Designing a nanobody against an MmcQ/YjbR family protein

A tyrosine on one of the target's loops touches all three CDRs of the starting nanobody. The target is an MmcQ/YjbR family DNA-binding protein from Bacteroidales. The structures and binding effects described here are all computed predictions, with nothing measured.

The target sequence is MNLEDFRNLCLSFPCAKENSPWTEPQYQNLVTFTVADKWFCLLDMDKKACNLKCPVESVTELQDKYQGVQPAWHMNKTHWITVLLDSDVPAEEIKILVKQAYDLIVASLSKSKRAELGLSQ

The starting nanobody, numbered sequentially, is QVQLVESGGGLVQAGGSLRLSCAASGYTSDIFSMGWYRQAPGKERELVAGIIIAFGYTYYADSVKGRFTISRDNAKNTVYLQMNSLKPEDTAVYYCAADLLGEDPVKYWGQGTQVTVSS

A model of the two together, with the target as the first chain:
């Protein structure tokens, strides 16, 4: 999946925003996608790699199925995966994984916050 | 809020080694990068080394490449700076920093730990 299609996919979800707030040169190729100020995707535009929140039970299965799904680092018990956009991962699978990451973040919001933003569906 | 606590500073002779540690606590889920900066008297604070946690990428200032190694303990919210072949010009206060994700960038700083390299 090319970067423009991936960017448009991330921005297609309700209340999704793109952010590139850093001035540090070591971060200038990084972009985040957020909903309600919480990130669901971190993108490296140079390496064409994204970091997505993933259910813990799915992490090993996805890494076994695809060479383009790699371990990601994290500072807590929440599990992430790294997806290489130029890899064996089909575009349809990338769409599913991004939607899943977005839905996990929305589910983490309070019931009142979801209702305020029209996300309680 | 995030708290950062450095340790491992001290006095060492040129050619010696030190290992700095930085432990992160509090709301650490949004930390995407941790690193080390240093400030010598009369100079501006400068980047030394860091890790982009989300991807595991490391980066170093040119002045420390090949001598310093940054690493992370996956079981603990802790990063380490192994400093080898120390020189008098490495003398500074070393600060841990953490960068958080969000719409606005947030950076947290530790209290600093003194490193003094004598000739």
């Amino acid at each position: 999946m090319n970067l423009e299609d991936f960017r448009n996919l991330c921005l297609s979800f309700p209340c999704a925003k793109e952010n590139s707030p850093w001035t540090e040169p070591q971060y200038q190729n990084l972009v985040t996608f957020t909903v309600a100020d919480k990130w669901f995707c971190l993108l490296d535009m140079d390496k064409k790699a994204c970091n997505l929140k993933c259910p813990v039970e799915s992490v090993t299965e996805l890494q076994d199925k695809y060479q383009g799904v790699q371990p990601a680092w994290h500072m807590n018990k929440t599990h992430w995966i790294t997806v290489l956009l130029d890899s064996d991962v089909p575009a349809e699978e990338i769409k599913i994984l991004v939607k899943q990451a977005y839905d996990l973040i929305v589910a983490s919001l309070s019931k009142s916050k979801r209702a305020e933003l029209g996300l309680s569906q | 809020q995030v708290q950062l606590v450095e340790s491992g500073g001290g006095l060492v002779q040129a050619g010696g080694s030190l290992r700095l540690s930085c432990a992160a606590s509090g709301y650490t889920s949004d930390i995407f990068s941790m690193g080390w900066y240093r400030q010598a008297p009369g100079k501006e604070r400068e980047l030394v080394a860091g890790i982009i946690i989300a991807f595991g990428y490391t980066y170093y200032a040119d002045s420390v490449k090949g001598r310093f190694t940054i690493s992370r303990d996956n079981a603990k919210n802790t990063v380490y700076l192994q400093m080898n072949s120390l020189k008098p010009e490495d003398t500074a206060v070393y600060y841990c920093a953490a960068d958080l994700l969000g719409e606005d960038p947030v950076k947290y700083w530790g209290q600093g730990t003194q490193v003094t390299v004598s000739s």

That tyrosine is the target's Tyr27, and it hydrogen bonds to the binder's Ser33, Tyr59 and Asp99. In CDR2, Phe55 rests on a patch of target strands that includes Leu42, Ala49 and Asn51. In CDR3, Leu101 lies against the target's Trp22 and Trp39, while Glu103 pairs with target Lys17 but also sits near the like-charged Asp37. Each mutant is compared with the baseline, the best design so far.

L101G+E103G ranks far lower than the start. Together these changes remove CDR3's packing against the target tryptophans and its salt bridge to target Lys17. Glycines also make a loop more flexible, which may contribute, but no reliable pose emerges to show it.

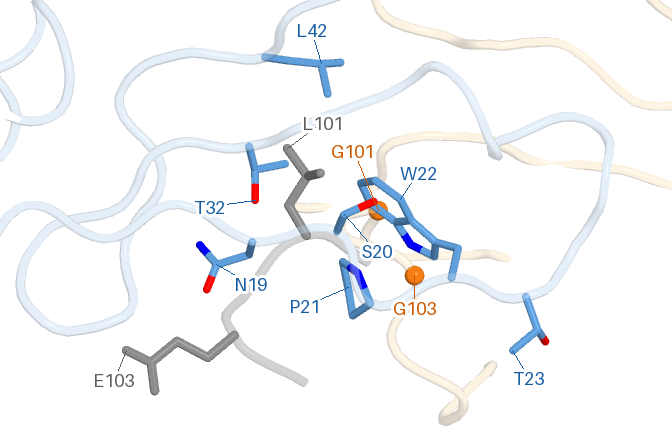
L101G+E103G is laid onto the earlier pose near target Pro21, Trp22 and Leu42, with old side chains gray, new ones orange and target residues blue. Only one of the repeated predictions is pictured each time, with dashes for its possible hydrogen bonds; the text goes by what most predictions agree on, which may be fewer bonds.

L101G+D104N is predicted to improve binding and becomes the baseline. Gly101 only grazes target Trp39, and position 104 has no lasting contact before or after. CDR2 loses some hydrogen bonds but gains packing, including Phe55 against target Leu30. The binder may settle differently with a smaller, less acidic CDR3, though neither change can be credited alone.

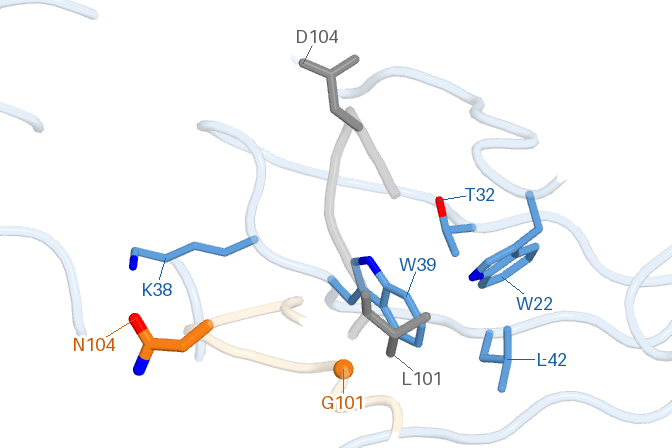
L101G+D104N is shown with target Trp22, Lys38 and Trp39.

With D30G+Y57V, predicted binding is greatly reduced. In the baseline, the binder's Asp30 hydrogen bonds to target Trp80, while Tyr57 hydrogen bonds to target Asp44 and leans on Lys47. Neither replacement side chain can form such bonds, and the binder's placement becomes uncertain.

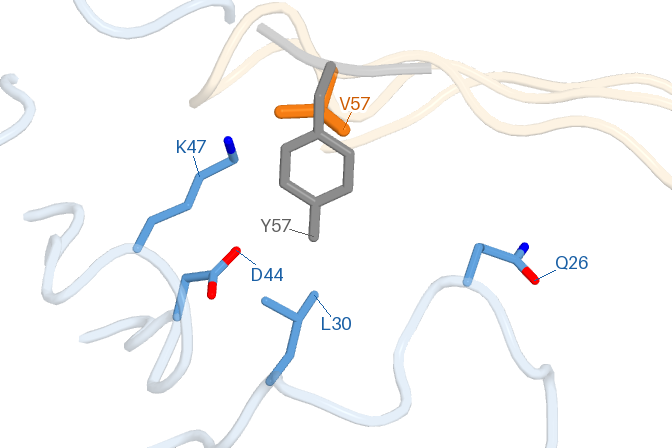
Y57V is laid onto the earlier pose beside target Asp44 and Lys47.

A54G+Y57S ranks worse. Ala54 had packed against target Asn51, with its backbone bonded to Thr82, but neither Gly54 nor Ser57 keeps a stable contact. Serine is probably too short to replace tyrosine's reach. The pose shifts, bringing the framework against target Glu24.

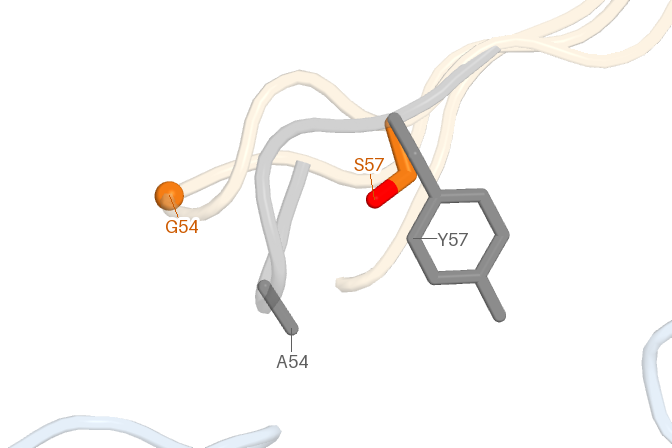
A54G+Y57S is shown with the old binder laid onto the new pose and no target residue close enough to draw.

I52Y+G56V is predicted to be damaging. Ile52 had packed against the target's Gln26 and Tyr27. The larger Tyr52 bonds to the Gln26 backbone and reaches target Leu30 and His74, while Val56 makes no steady contact. As the pose shifts, Phe55 leaves Leu30, so the new contacts seem to come at the cost of existing ones.

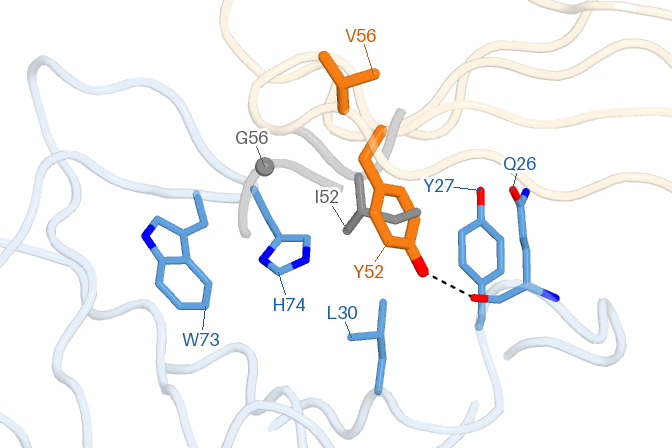
I52Y+G56V is shown with target Gln26, Tyr27, Leu30 and His74.

I52Y+G101L ranks much worse, with no dependable pose. It again places a bulky ring beside target Tyr27, and it restores the leucine near Trp39. The starting design accommodated that leucine, so any crowding may depend on its surroundings.

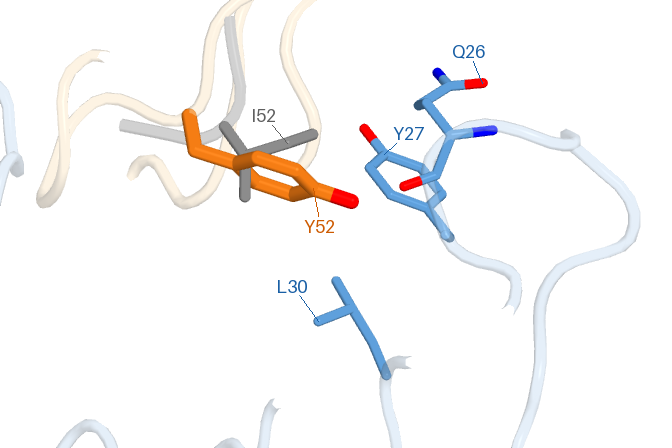
I52Y is laid onto the earlier pose next to target Gln26, Tyr27 and Leu30.

S29D+F55S is predicted to impair binding severely. Ser29 had touched target Asn76, whereas Asp29 finds no partner. Phe55 had spread across the target's Leu30, Leu42, Ala49 and their neighbours, a surface that a small polar serine cannot cover. The binder docks differently, with Ser55 hydrogen bonding to target Trp73 and His74.

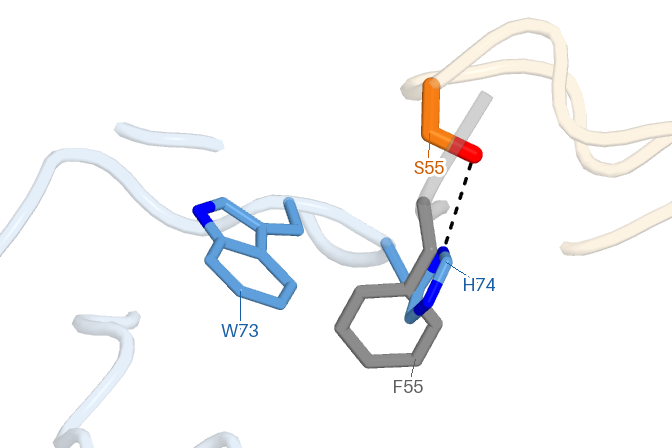
F55S is shown near target Trp73 and His74, with the old binder laid onto the new pose.

Y57P+P105D ranks far below the baseline, and its pose is unresolved. Proline cannot supply Tyr57's hydrogen bond to target Asp44, and it constrains the backbone. Aspartate puts a charge where the nonpolar Pro105 lay against target Trp39. Either could be costly.

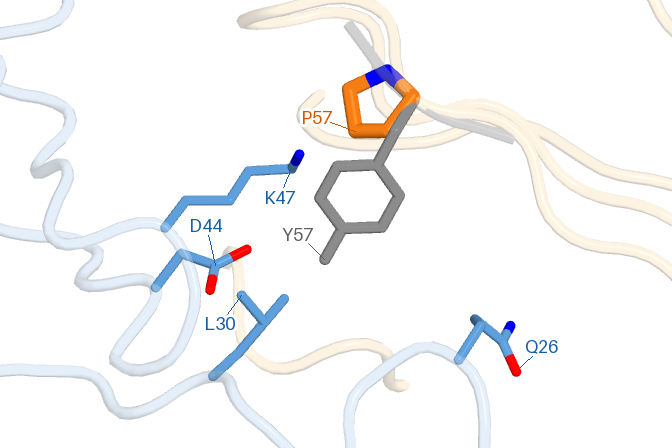
Y57P is laid onto the earlier pose near target Asp44 and Lys47.

For A54M+G102L, predicted binding is sharply reduced. Both positions had approached the target closely enough for backbone hydrogen bonds, Ala54 to Thr82 and Gly102 to Trp39. Larger side chains may prevent that approach, although there is no trustworthy pose to confirm it.

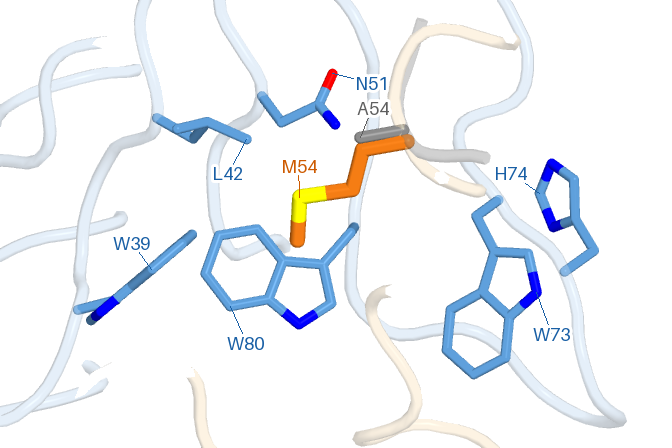
A54M is shown among target Leu42, Asn51 and Trp73.

A54G+E103S ranks lower. Ser103 keeps the backbone bond to target Lys38, but the salt bridge that Glu103 makes to target Lys53 in this baseline becomes a hydrogen bond. Gly54 merely brushes the target's Trp73 and His74, and Phe55 slips off Leu30 and Leu42. Both mutants carrying A54G shift their pose, suggesting that alanine helps seat CDR2.

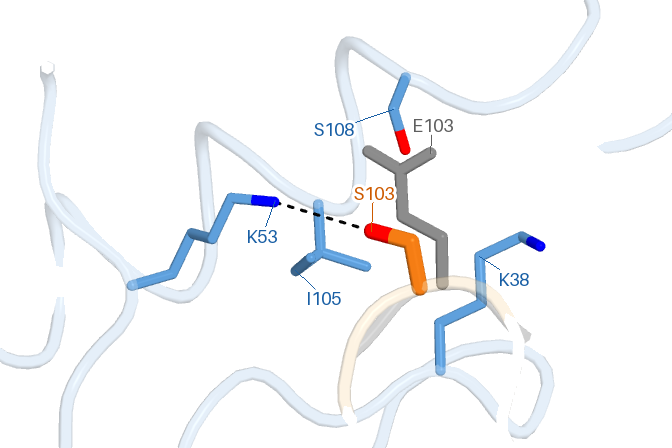
E103S is shown with target Lys38 and Lys53.

F55L+G101Y is predicted to be highly damaging and yields no convincing pose. Leucine remains hydrophobic but lacks the broad face that Phe55 laid on the target's strands. Tyrosine adds considerable bulk beside target Trp39, so the effect cannot be assigned to one site.

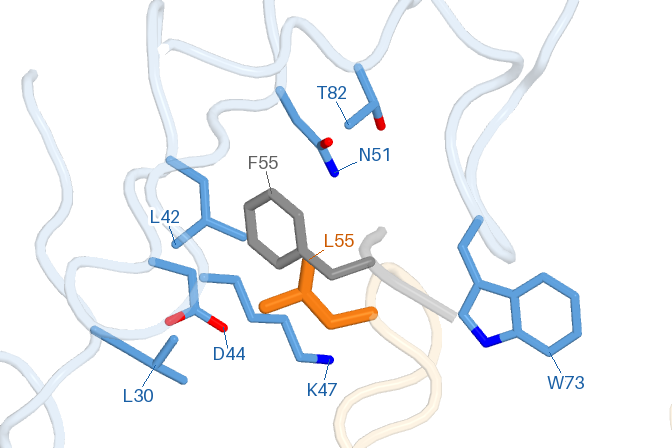
F55L is shown with target Leu30, Leu42, Asn51 and Thr82.

D30W+E103G ranks higher and is carried forward as the baseline. Trp30 gives up aspartate's bond to target Trp80 and only skims Met75. Gly103 loses the salt bridge to target Lys53, and its backbone bonds to Trp39 instead of Lys38. Three consecutive glycines may let CDR3 fit along this strand. L101G and E103G ranked far lower as a pair on the starting design, so their effect appears to depend on positions 30 and 104.

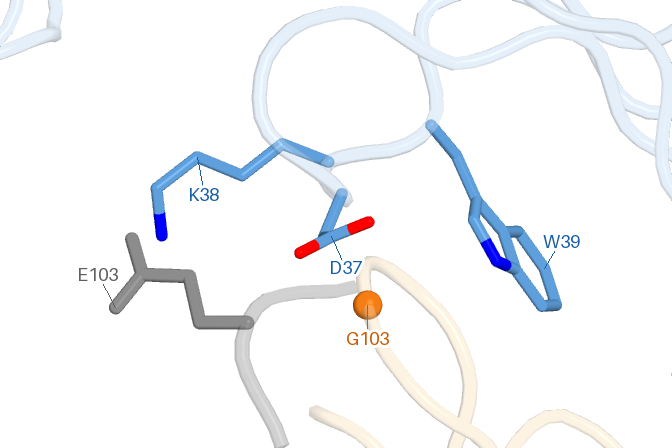
E103G is shown with target Asp37, Lys38 and Trp39, with the old binder laid onto the new pose.

Y57E+G101D is predicted to impair binding greatly, leaving the pose in doubt. Tyr57 now packs against the target's Asp44 and Lys47. Glutamate might pair with the lysine, but it loses the ring and risks repulsion from the aspartate. Asp101 meanwhile brings a charge near the target's Trp39.

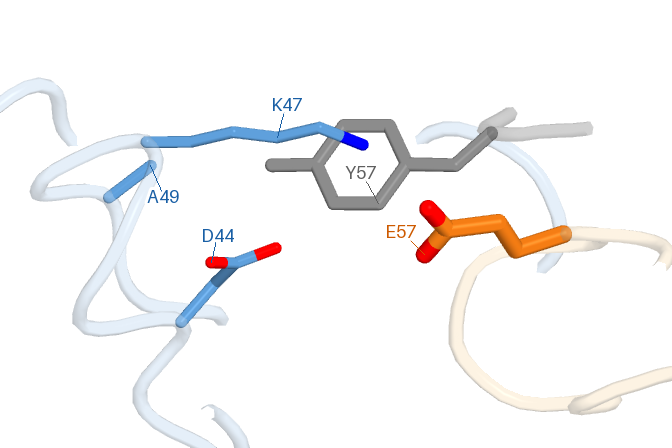
Y57E is shown with target Asp44, Lys47 and Ala49.

S29H+F55M ranks far worse, without a credible pose. Histidine enlarges a small residue that touched target Met75. Methionine is hydrophobic but flexible, and may cover the patch around target Leu42 less well than a rigid ring.

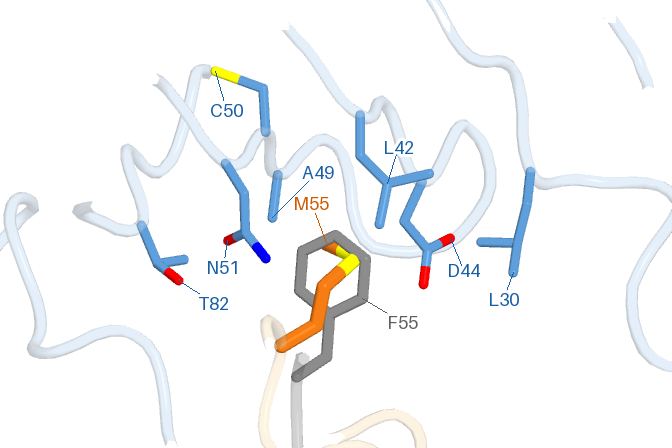
F55M is shown with target Leu30, Leu42, Ala49 and Asn51.

With S33I+G102F, predicted binding is much reduced. Ile33 packs against the target's Trp22 and Tyr27 but cannot keep serine's hydrogen bond to Tyr27. Phe102 loses glycine's backbone bond to target Trp39 and makes only glancing contact. Added hydrophobic bulk seems a poor exchange for these bonds.

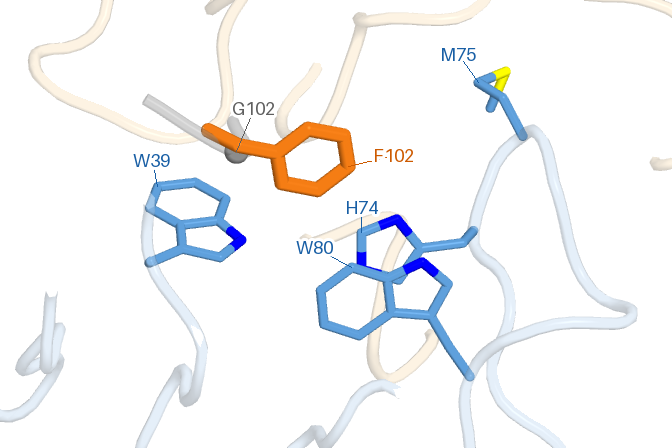
G102F is shown near target Trp39, Met75 and Trp80.

F32Y+G101F ranks much lower and cannot be placed reliably. Phe32 sits among the target's Trp22, Tyr27, Trp39 and Trp73, where an added hydroxyl may lack room or a partner. A new ring at position 101 could crowd the same area.

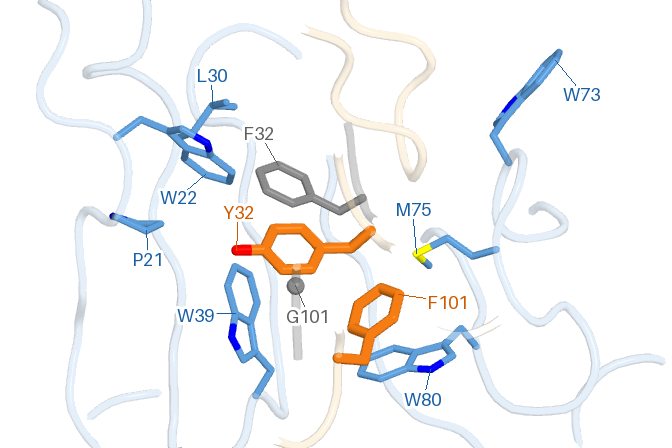
F32Y+G101F is shown with target Trp22, Trp39 and Trp73.

F32L+P105Y is predicted to be very damaging, again with no settled pose. Leucine offers less surface to the target's aromatic cluster. Tyrosine replaces the compact Pro105, which now rests on target Pro21, and may alter the shape of CDR3.

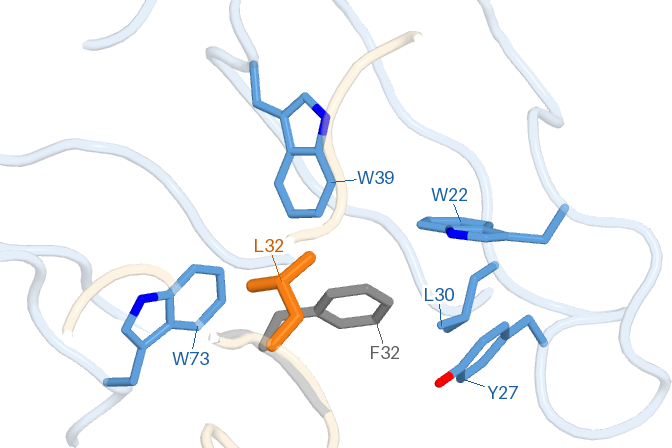
F32L is laid onto the earlier pose among target Trp22, Tyr27, Trp39 and Trp73.

Y59M+P105N ranks far lower too. It removes the Tyr59 ring from target Gln26 and puts a polar side chain in place of the proline against target Pro21. Without a firm pose, the contacts cannot say which matters more.

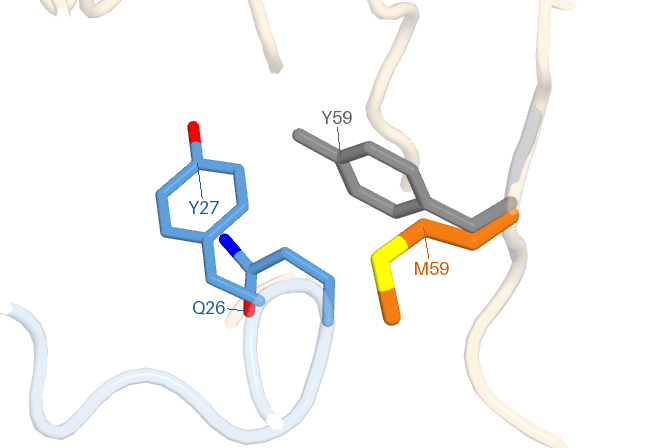
Y59M is laid onto the earlier pose beside target Gln26 and Tyr27.

The best design overall carries D30W+L101G+E103G+D104N. It ranks far better than the start, and its interface is predicted with confidence.

Its sequence is QVQLVESGGGLVQAGGSLRLSCAASGYTSWIFSMGWYRQAPGKERELVAGIIIAFGYTYYADSVKGRFTISRDNAKNTVYLQMNSLKPEDTAVYYCAADLGGGNPVKYWGQGTQVTVSS

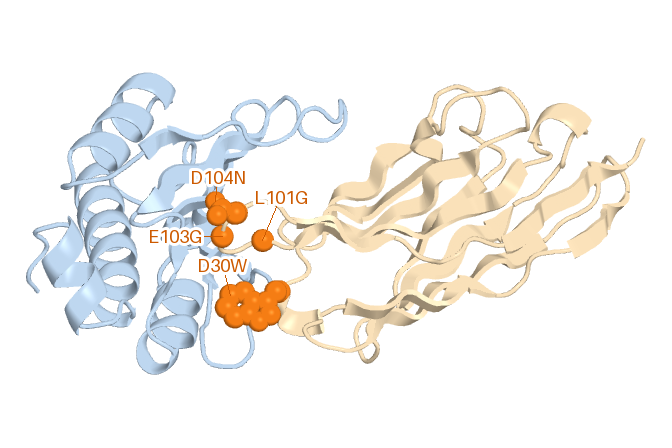
The final complex shows the target in pale blue and the binder in pale orange, with side chains that differ from the start as orange spheres.

Every mutant carries paired changes, so preferences at single positions remain inferences. The predictions favor a binder with phenylalanine at 32 in the target's aromatic cluster, phenylalanine at 55 on the patch around target Leu42, and tyrosine at 57 against target Asp44 and Lys47. Around the target's Tyr27, they favor Ile52 for packing and Ser33 for hydrogen bonding, with Tyr59 on neighbouring Gln26. The binder's Asp99 also bonds to Tyr27, and its Lys107 pairs with target Glu24, though neither is varied.

In CDR3, the predictions favor glycines at 101 to 103, with backbone bonds to target Trp39, followed by Asn104 and a proline at 105. Trp30 accompanies that arrangement but makes little contact itself. They disfavor replacing the aromatic residues at 32, 55, 57 and 59, exchanging Ala54 for glycine or methionine, and adding bulk at 52 or along the glycine stretch.